The target is a CSD domain-containing protein from Fructilactobacillus.

Target sequence: MEGKIKSYDNSRGFGYIVDPEGNDVFMHITGIISGTPKAIQVGDVVKFVKAKGEQGFQAAKIELAR

Starting minibinder sequence: SRLEREILRFLREVSRLVERFLSEQGVEYKGLGPSEEGLKRDYRILSGIVDILVFQAPEDPIVREIKRIFKRARRAWRARQ

All structures and changes in binding described here are computational predictions, not laboratory measurements.

## Variant 1

With Ile7Thr, Phe21Trp and Gly38Arg, the design is a better predicted binder than the starting sequence. Binder Phe21, in helix 1, has no consistent contact with the target, whereas the larger tryptophan reaches target Thr30. Positions 7 (helix 1) and 38 (a loop) form no lasting contacts before or after, so Trp21 is the likeliest contributor, although it is not tested alone. This variant becomes the reference, the best design so far, on which subsequent mutations are made and judged.

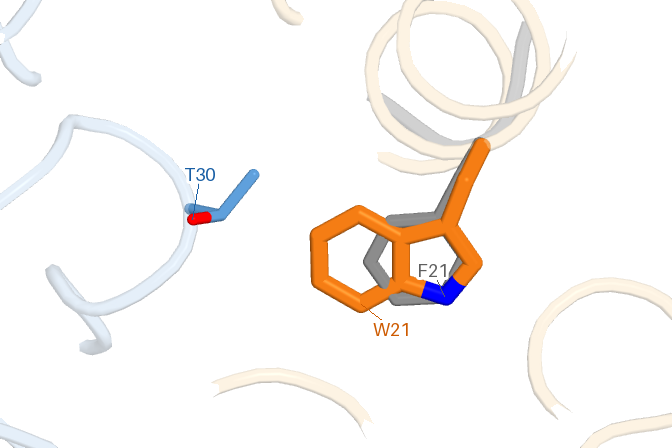
Phe21Trp beside target Thr30, with the old side chain in gray, the new one in orange and the target in blue. Throughout, dashed lines are the polar contacts of just the one model drawn; the text goes by what most predictions agree on, which may be fewer bonds.

## Variant 2

Asp51Phe and Gln56Tyr, both in helix 2, give a far poorer predicted binder. In the reference, binder Asp51 lies against target Gly53 and hydrogen-bonds to the backbone of target Glu54. Binder Gln56 hydrogen-bonds to the backbone of target Thr30 and Lys61 and rests on target Ala60. The variant cannot be placed reliably on the target, so its contacts are unknown. Bulky rings plausibly fit poorly so near the target's main chain.

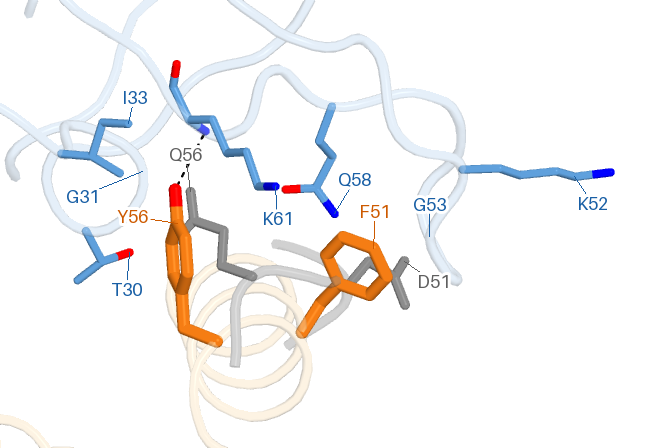
Gln56Tyr and Asp51Phe with target Thr30, Gly31, Ile33, Lys52, Gly53, Gln58 and Lys61.

## Variant 3

The combination of Leu22Met, Ile49Ser and Gln56Gly underperforms in silico. In helix 1, methionine keeps the leucine's contacts with target Ile29 and Thr30. In helix 2, Ser49 still meets target His28 but no longer Thr30, and Gly56 gives up the glutamine's hydrogen bonds. Binder Trp21 and Val27 also disengage. The shortened helix 2 side chains are the probable cause.

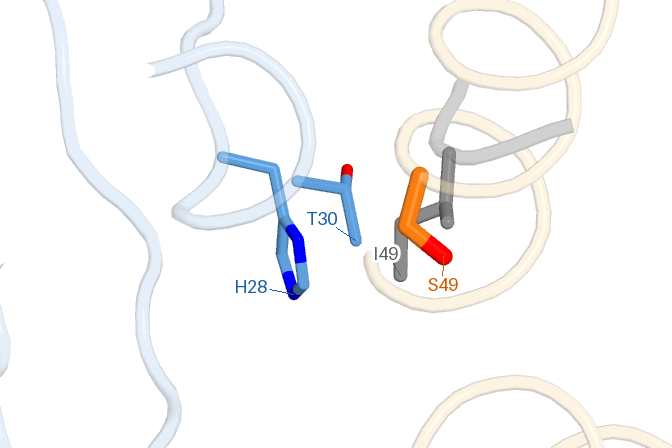
Ile49Ser with target His28 and Thr30.

## Variant 4

When Trp21Thr and Gln56Thr are introduced, the modelled interface deteriorates sharply. No dependable binding arrangement emerges. Threonine is probably too short to reproduce either the tryptophan's packing against target Thr30 or the glutamine's reach to the target backbone, but the two effects cannot be separated.

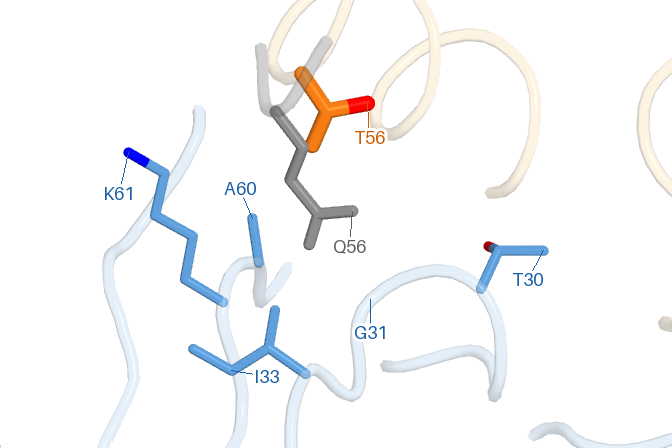
Gln56Thr with target Thr30, Gly31, Ile33, Ala60 and Lys61.

## Variant 5

A variant carrying Ser15Asp and Asp51Ala outperforms the reference in silico. Position 15, in helix 1, stays out of contact. Binder Ala51 loses the aspartate's hydrogen bond to the backbone of target Glu54 and only grazes target Ala51, Lys52, Gly53 and Gln58. Binder Tyr29 also loses its bond to the backbone of target Arg12. These contacts do not explain the gain, though partly burying a carboxylate may cost more than its hydrogen bond returns. Both mutations are carried forward.

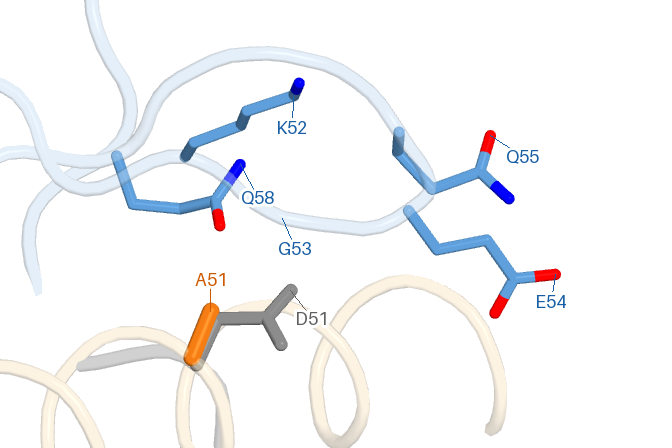
Asp51Ala with target Lys52, Gly53, Glu54, Gln55 and Gln58.

## Variant 6

Leu22Met, Leu32Val and Gly48Glu together yield a poorer predicted binder. Binder Met22 keeps target Thr30 and adds Ile29, while loop residue Val32 loses the leucine's light touch on target Phe14. In helix 2, Gly48 only skims target Gln58, whereas glutamate presses against both that residue and target Phe26. Placing a charge beside this aromatic ring may outweigh the added packing.

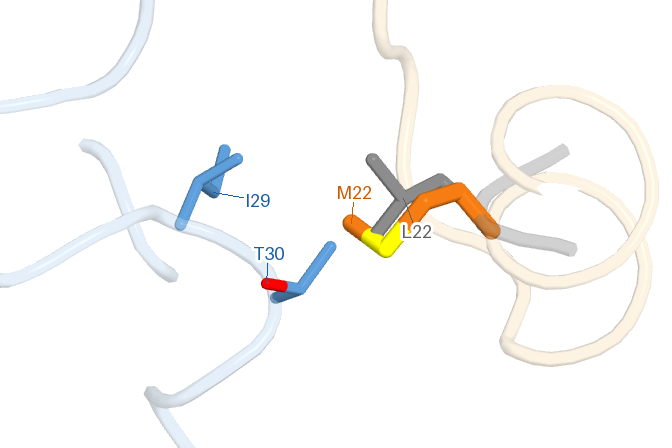
Leu22Met with target Ile29 and Thr30.

## Variant 7

With Glu19Ile and Arg41Glu, the modelled interface improves. Binder Arg41, in helix 2, holds a positive charge near target Arg12, and glutamate turns that repulsion into a salt bridge. Target Arg12 also gains packing from binder Leu32, a salt bridge from binder Asp42 and a restored backbone hydrogen bond from binder Tyr29. Position 19, in helix 1, remains off the interface, so the charge reversal is the likely explanation. This variant becomes the reference.

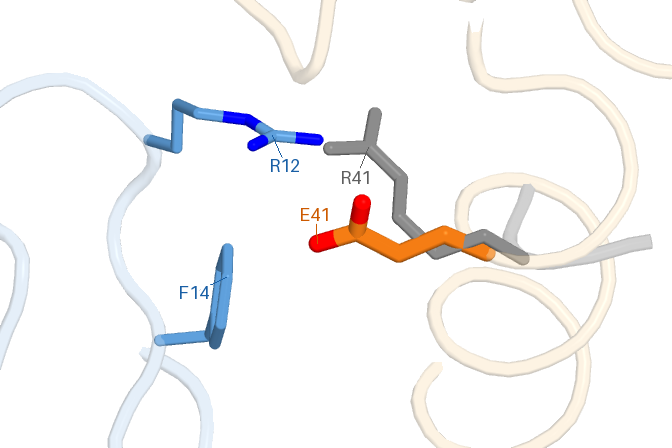
Arg41Glu with target Arg12 and Phe14.

## Variant 8

The helix 2 pair Ile52Met and Leu53Phe underperforms by a wide margin in silico. Binder Ile52 sits against target Phe26 and Gln58, but methionine lies against target Thr30, Gly31 and Ala60 instead. Binder Phe53 retains the leucine's contact with target Thr30. Although some contacts form elsewhere, binder Ile49 also leaves target Phe26, suggesting that the new side chains disturb the helix's fit over this ring.

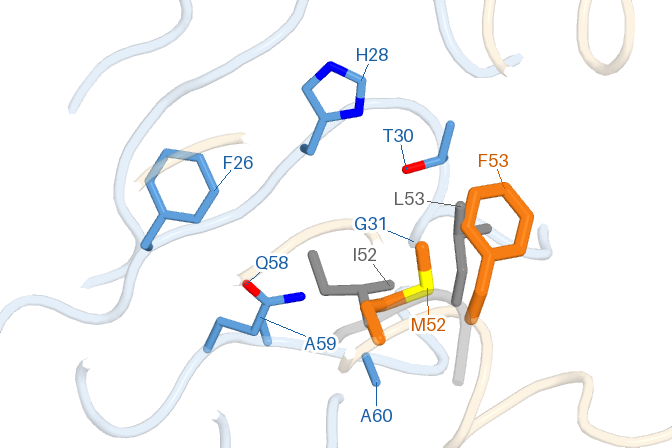
Ile52Met and Leu53Phe with target Phe26, His28, Thr30, Gly31, Gln58, Ala59 and Ala60.

## Variant 9

Ser23Ala and Gln25Arg in helix 1, with Lys71Glu in helix 3, leave predicted binding essentially unchanged. None of these positions engages the target in either form. The hydrogen bond from binder Tyr29 to the backbone of target Arg12 disappears at no evident cost. The reference is retained.

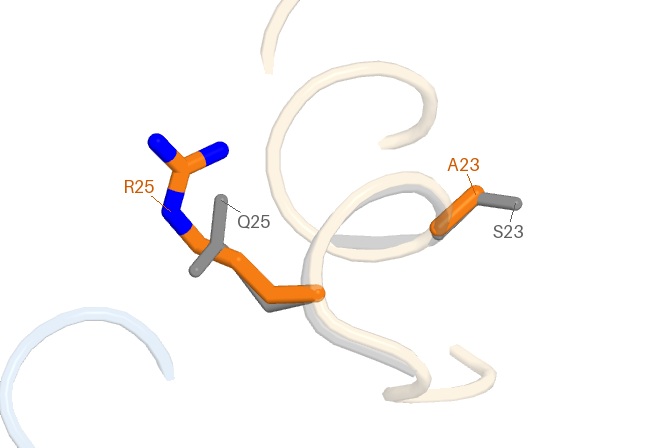
Ser23Ala and Gln25Arg, with no target residue near enough to show.

## Variant 10

Pairing Gln25Arg with Ile69Thr gives a comparable predicted binder. Neither the old nor the new side chains, in helices 1 and 3, hold a contact with the target, which is consistent with the neutral result. Neither mutation is kept.

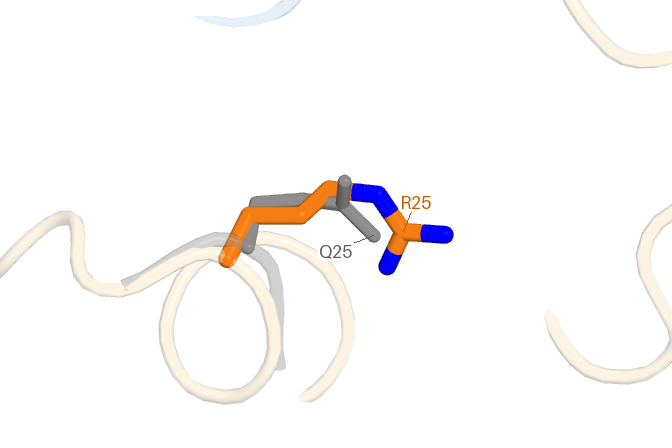
Gln25Arg, with no target residue within drawing range.

## Variant 11

After Arg44Met and Ser47Asn in helix 2, the modelled interface is about as good as before. Methionine settles against target Gln55, which arginine only brushes, and asparagine, like serine, just reaches target Glu54 and Gln55. Binder Asp42 loses its salt bridge to target Arg12, perhaps offsetting the added packing. The reference stands.

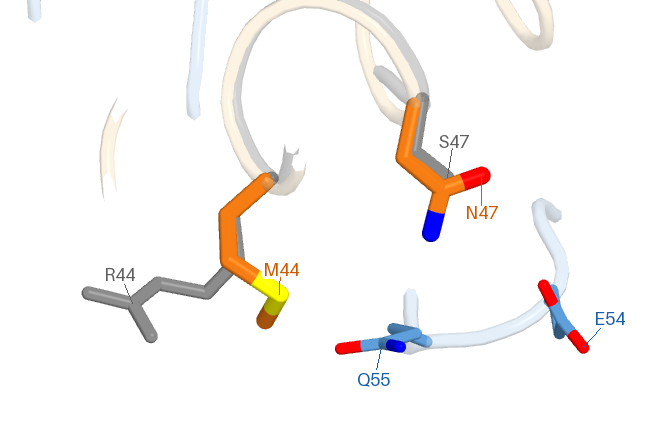
Ser47Asn and Arg44Met with target Glu54 and Gln55.

## Variant 12

Leu53Tyr with Arg74Ala makes a much poorer predicted binder. Tyrosine still contacts target Thr30, and alanine removes only a marginal contact between helix 3 and target Glu54. However, binder Trp21 separates from target Thr30, binder Ile49 from target Phe26, and binder Tyr29 from the backbone of target Arg12. Taken with variant 8, this suggests that an aromatic ring at position 53 crowds the surrounding packing, although neither variant isolates it.

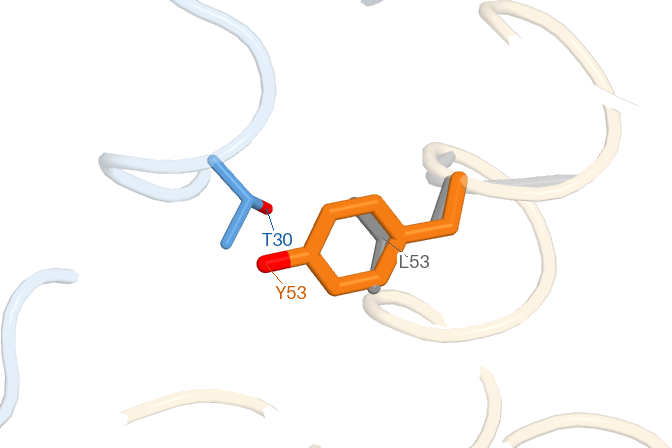
Leu53Tyr with target Thr30.

## Variant 13

The loop mutations Glu28Asp and Arg38Ala perform on a par with the reference in silico and are not adopted. Position 28 has no stable partner on the target either way. Alanine removes a positive charge near target Arg12, and the lack of benefit suggests that any repulsion from this loop position is weak.

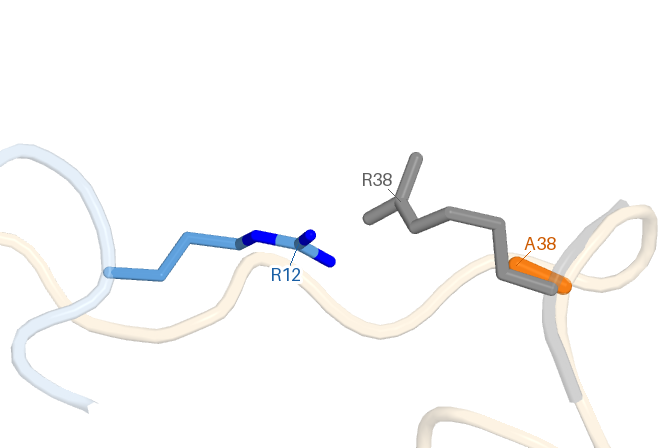
Arg38Ala with target Arg12.

## Variant 14

Glu4Asp, Lys30Pro and Asp60Asn make no appreciable difference to predicted binding. Position 4 in helix 1 and position 60 in a loop stay clear of the target. Binder Pro30, also in a loop, makes a glancing contact with target Ser11 that lysine lacks, apparently too light to matter. The reference is unchanged.

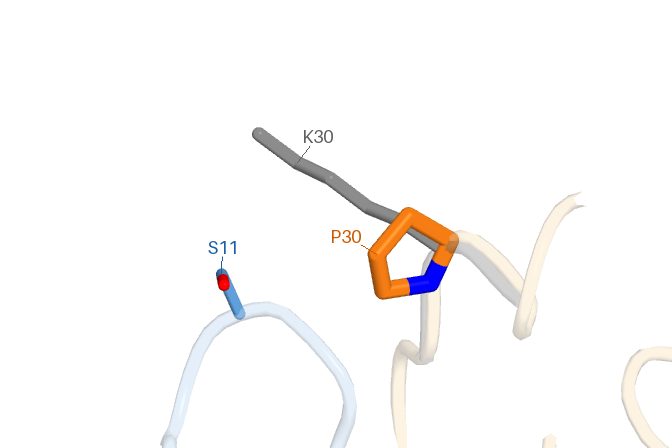
Lys30Pro with target Ser11.

## Variant 15

With Glu28Asn and Arg74Lys, the modelled interface holds roughly steady. Position 28 again forms no persistent contact, and lysine preserves both the arginine's positive charge and its faint contact with target Glu54. These mutations appear tolerated but are not carried forward.

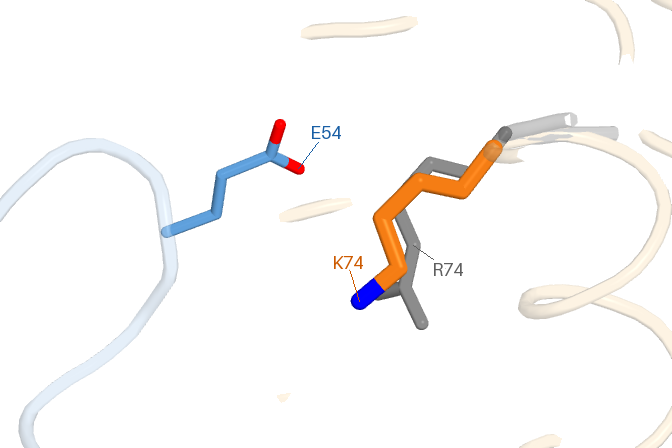
Arg74Lys with target Glu54.

## Variant 16

Combining Glu41Arg, Asp42Glu and Ile52Trp in helix 2 produces a far poorer predicted binder. The variant has no reliable placement, so any explanation rests on the reference, where both acids pair with target Arg12 and binder Ile52 fits against target Phe26 and Gln58. Arginine presumably restores the repulsion, and tryptophan may be too large for the isoleucine's site. Earlier references dock with Arg41, so that reversal alone seems an insufficient cause.

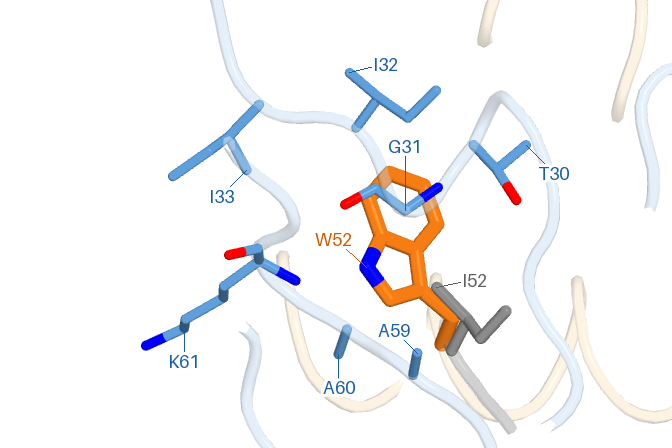
Ile52Trp, superimposed on the reference pose, with target Thr30, Gly31, Ile32, Ile33, Ala59, Ala60 and Lys61.

## Variant 17

The variant with Glu41Asn, Asp42Asn and Ala51Glu underperforms in silico. The neutral asparagines forfeit the salt bridges to target Arg12, and binder Tyr29 and Leu32 let go of that residue too. Binder Glu51 lies more firmly against target Gly53 than alanine does. The lost charge pairing is a likely cause, and returning an acid to position 51 may add to it.

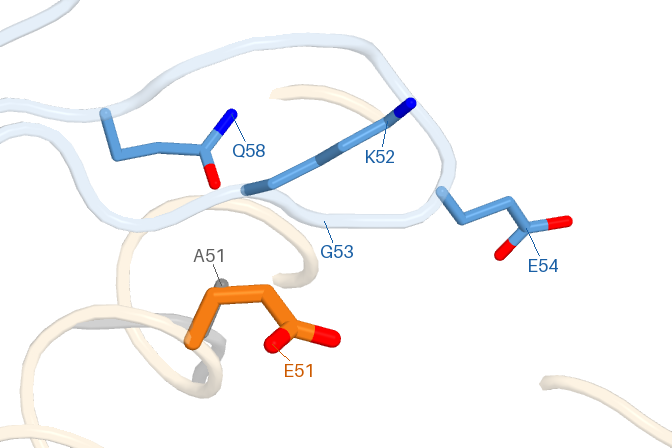
Ala51Glu with target Lys52, Gly53, Glu54 and Gln58.

## Variant 18

Following Tyr29Asn and Ser47His, the modelled interface deteriorates. From its loop, binder Tyr29 lies against target His28 and Ile29 and hydrogen-bonds to target His28 and the Arg12 backbone. Asparagine keeps only the Ile29 contact, and binder Val27 slips off that same target residue. Histidine meets target Glu54 and Gln55 more fully than serine does, but this apparently cannot replace the tyrosine's ring and hydroxyl.

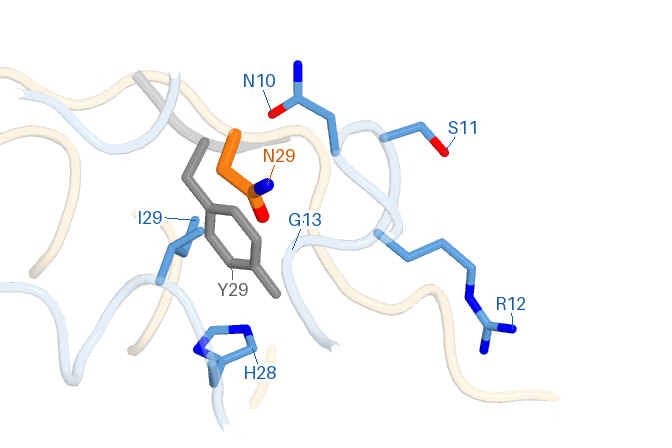
Tyr29Asn with target Asn10, Ser11, Arg12, Gly13, His28 and Ile29.

## Variant 19

Ser47Thr and Ile49Leu result in a much poorer predicted binder. Binder Ile49 spans target Phe26 and His28, whereas leucine reaches only His28. Threonine loses the serine's slight contact with target Glu54, and the salt bridge from binder Arg78 to that glutamate also breaks. Isoleucine's branching may suit this aromatic surface particularly well, but either mutation could contribute, and the contacts only partly explain so large a decline.

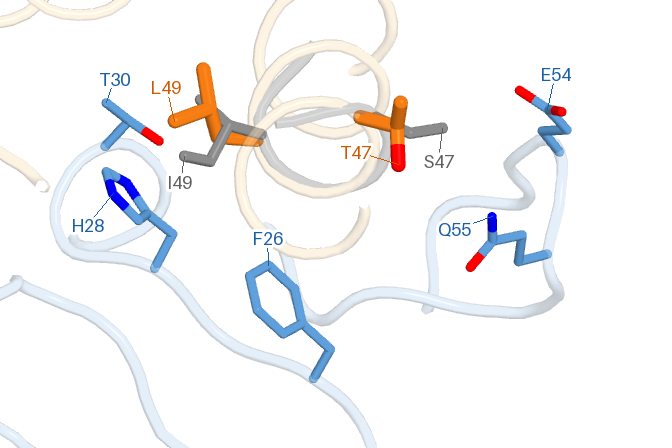
Ile49Leu and Ser47Thr with target Phe26, His28, Thr30, Glu54 and Gln55.

## Final design

The best design overall is variant 7, a far better predicted binder than the starting sequence, with a confidently modelled interface. It carries Ile7Thr, Phe21Trp and Gly38Arg from variant 1, Ser15Asp and Asp51Ala from variant 5, and its own Glu19Ile and Arg41Glu.

Final sequence: SRLERETLRFLREVDRLVIRWLSEQGVEYKGLGPSEERLKEDYRILSGIVAILVFQAPEDPIVREIKRIFKRARRAWRARQ

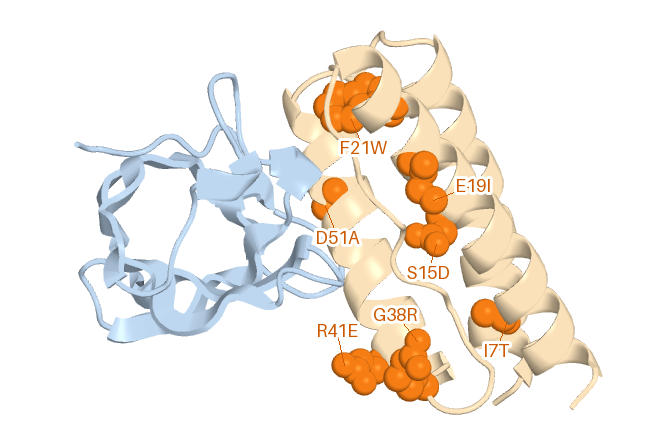
The final complex, with the target in pale blue, the binder in pale orange and side chains that differ from the start as orange spheres.

## What the predictions favor

The predictions favor a closely fitted hydrophobic face on binder helix 2. Its Ile45, Ile49 and Ile52 cover the target's aromatic patch of Phe14, Phe26 and His28. Binder Leu53 meets target Thr30, and binder Phe55 lies across target Val49, Ala51, Ala60 and Lys61. Alongside, the binder's nonpolar Trp21, Leu22 and Val27 cover target Ile29 and Thr30.

The preferred polar groups have specific partners. Acids at binder positions 41 and 42 pair with target Arg12, and binder Arg78 pairs with target Glu54. Binder Tyr29 offers both a ring and a hydrogen bond to target His28, while binder Gln56 has the length and amide needed to bond to the target backbone. Alanine is the favored residue among those tried at binder position 51, and positions off the interface, such as 4, 25, 28 and 71, accept the substitutions tested.

Because every variant combines mutations, these preferences are inferences. Within that limit, the predictions argue against aromatic side chains at binder positions 51 to 53, a positive charge at 41, an acid at 48 or 51, and replacement of Tyr29, Ile49, Ile52 or Gln56, even where the substitute is similar in size.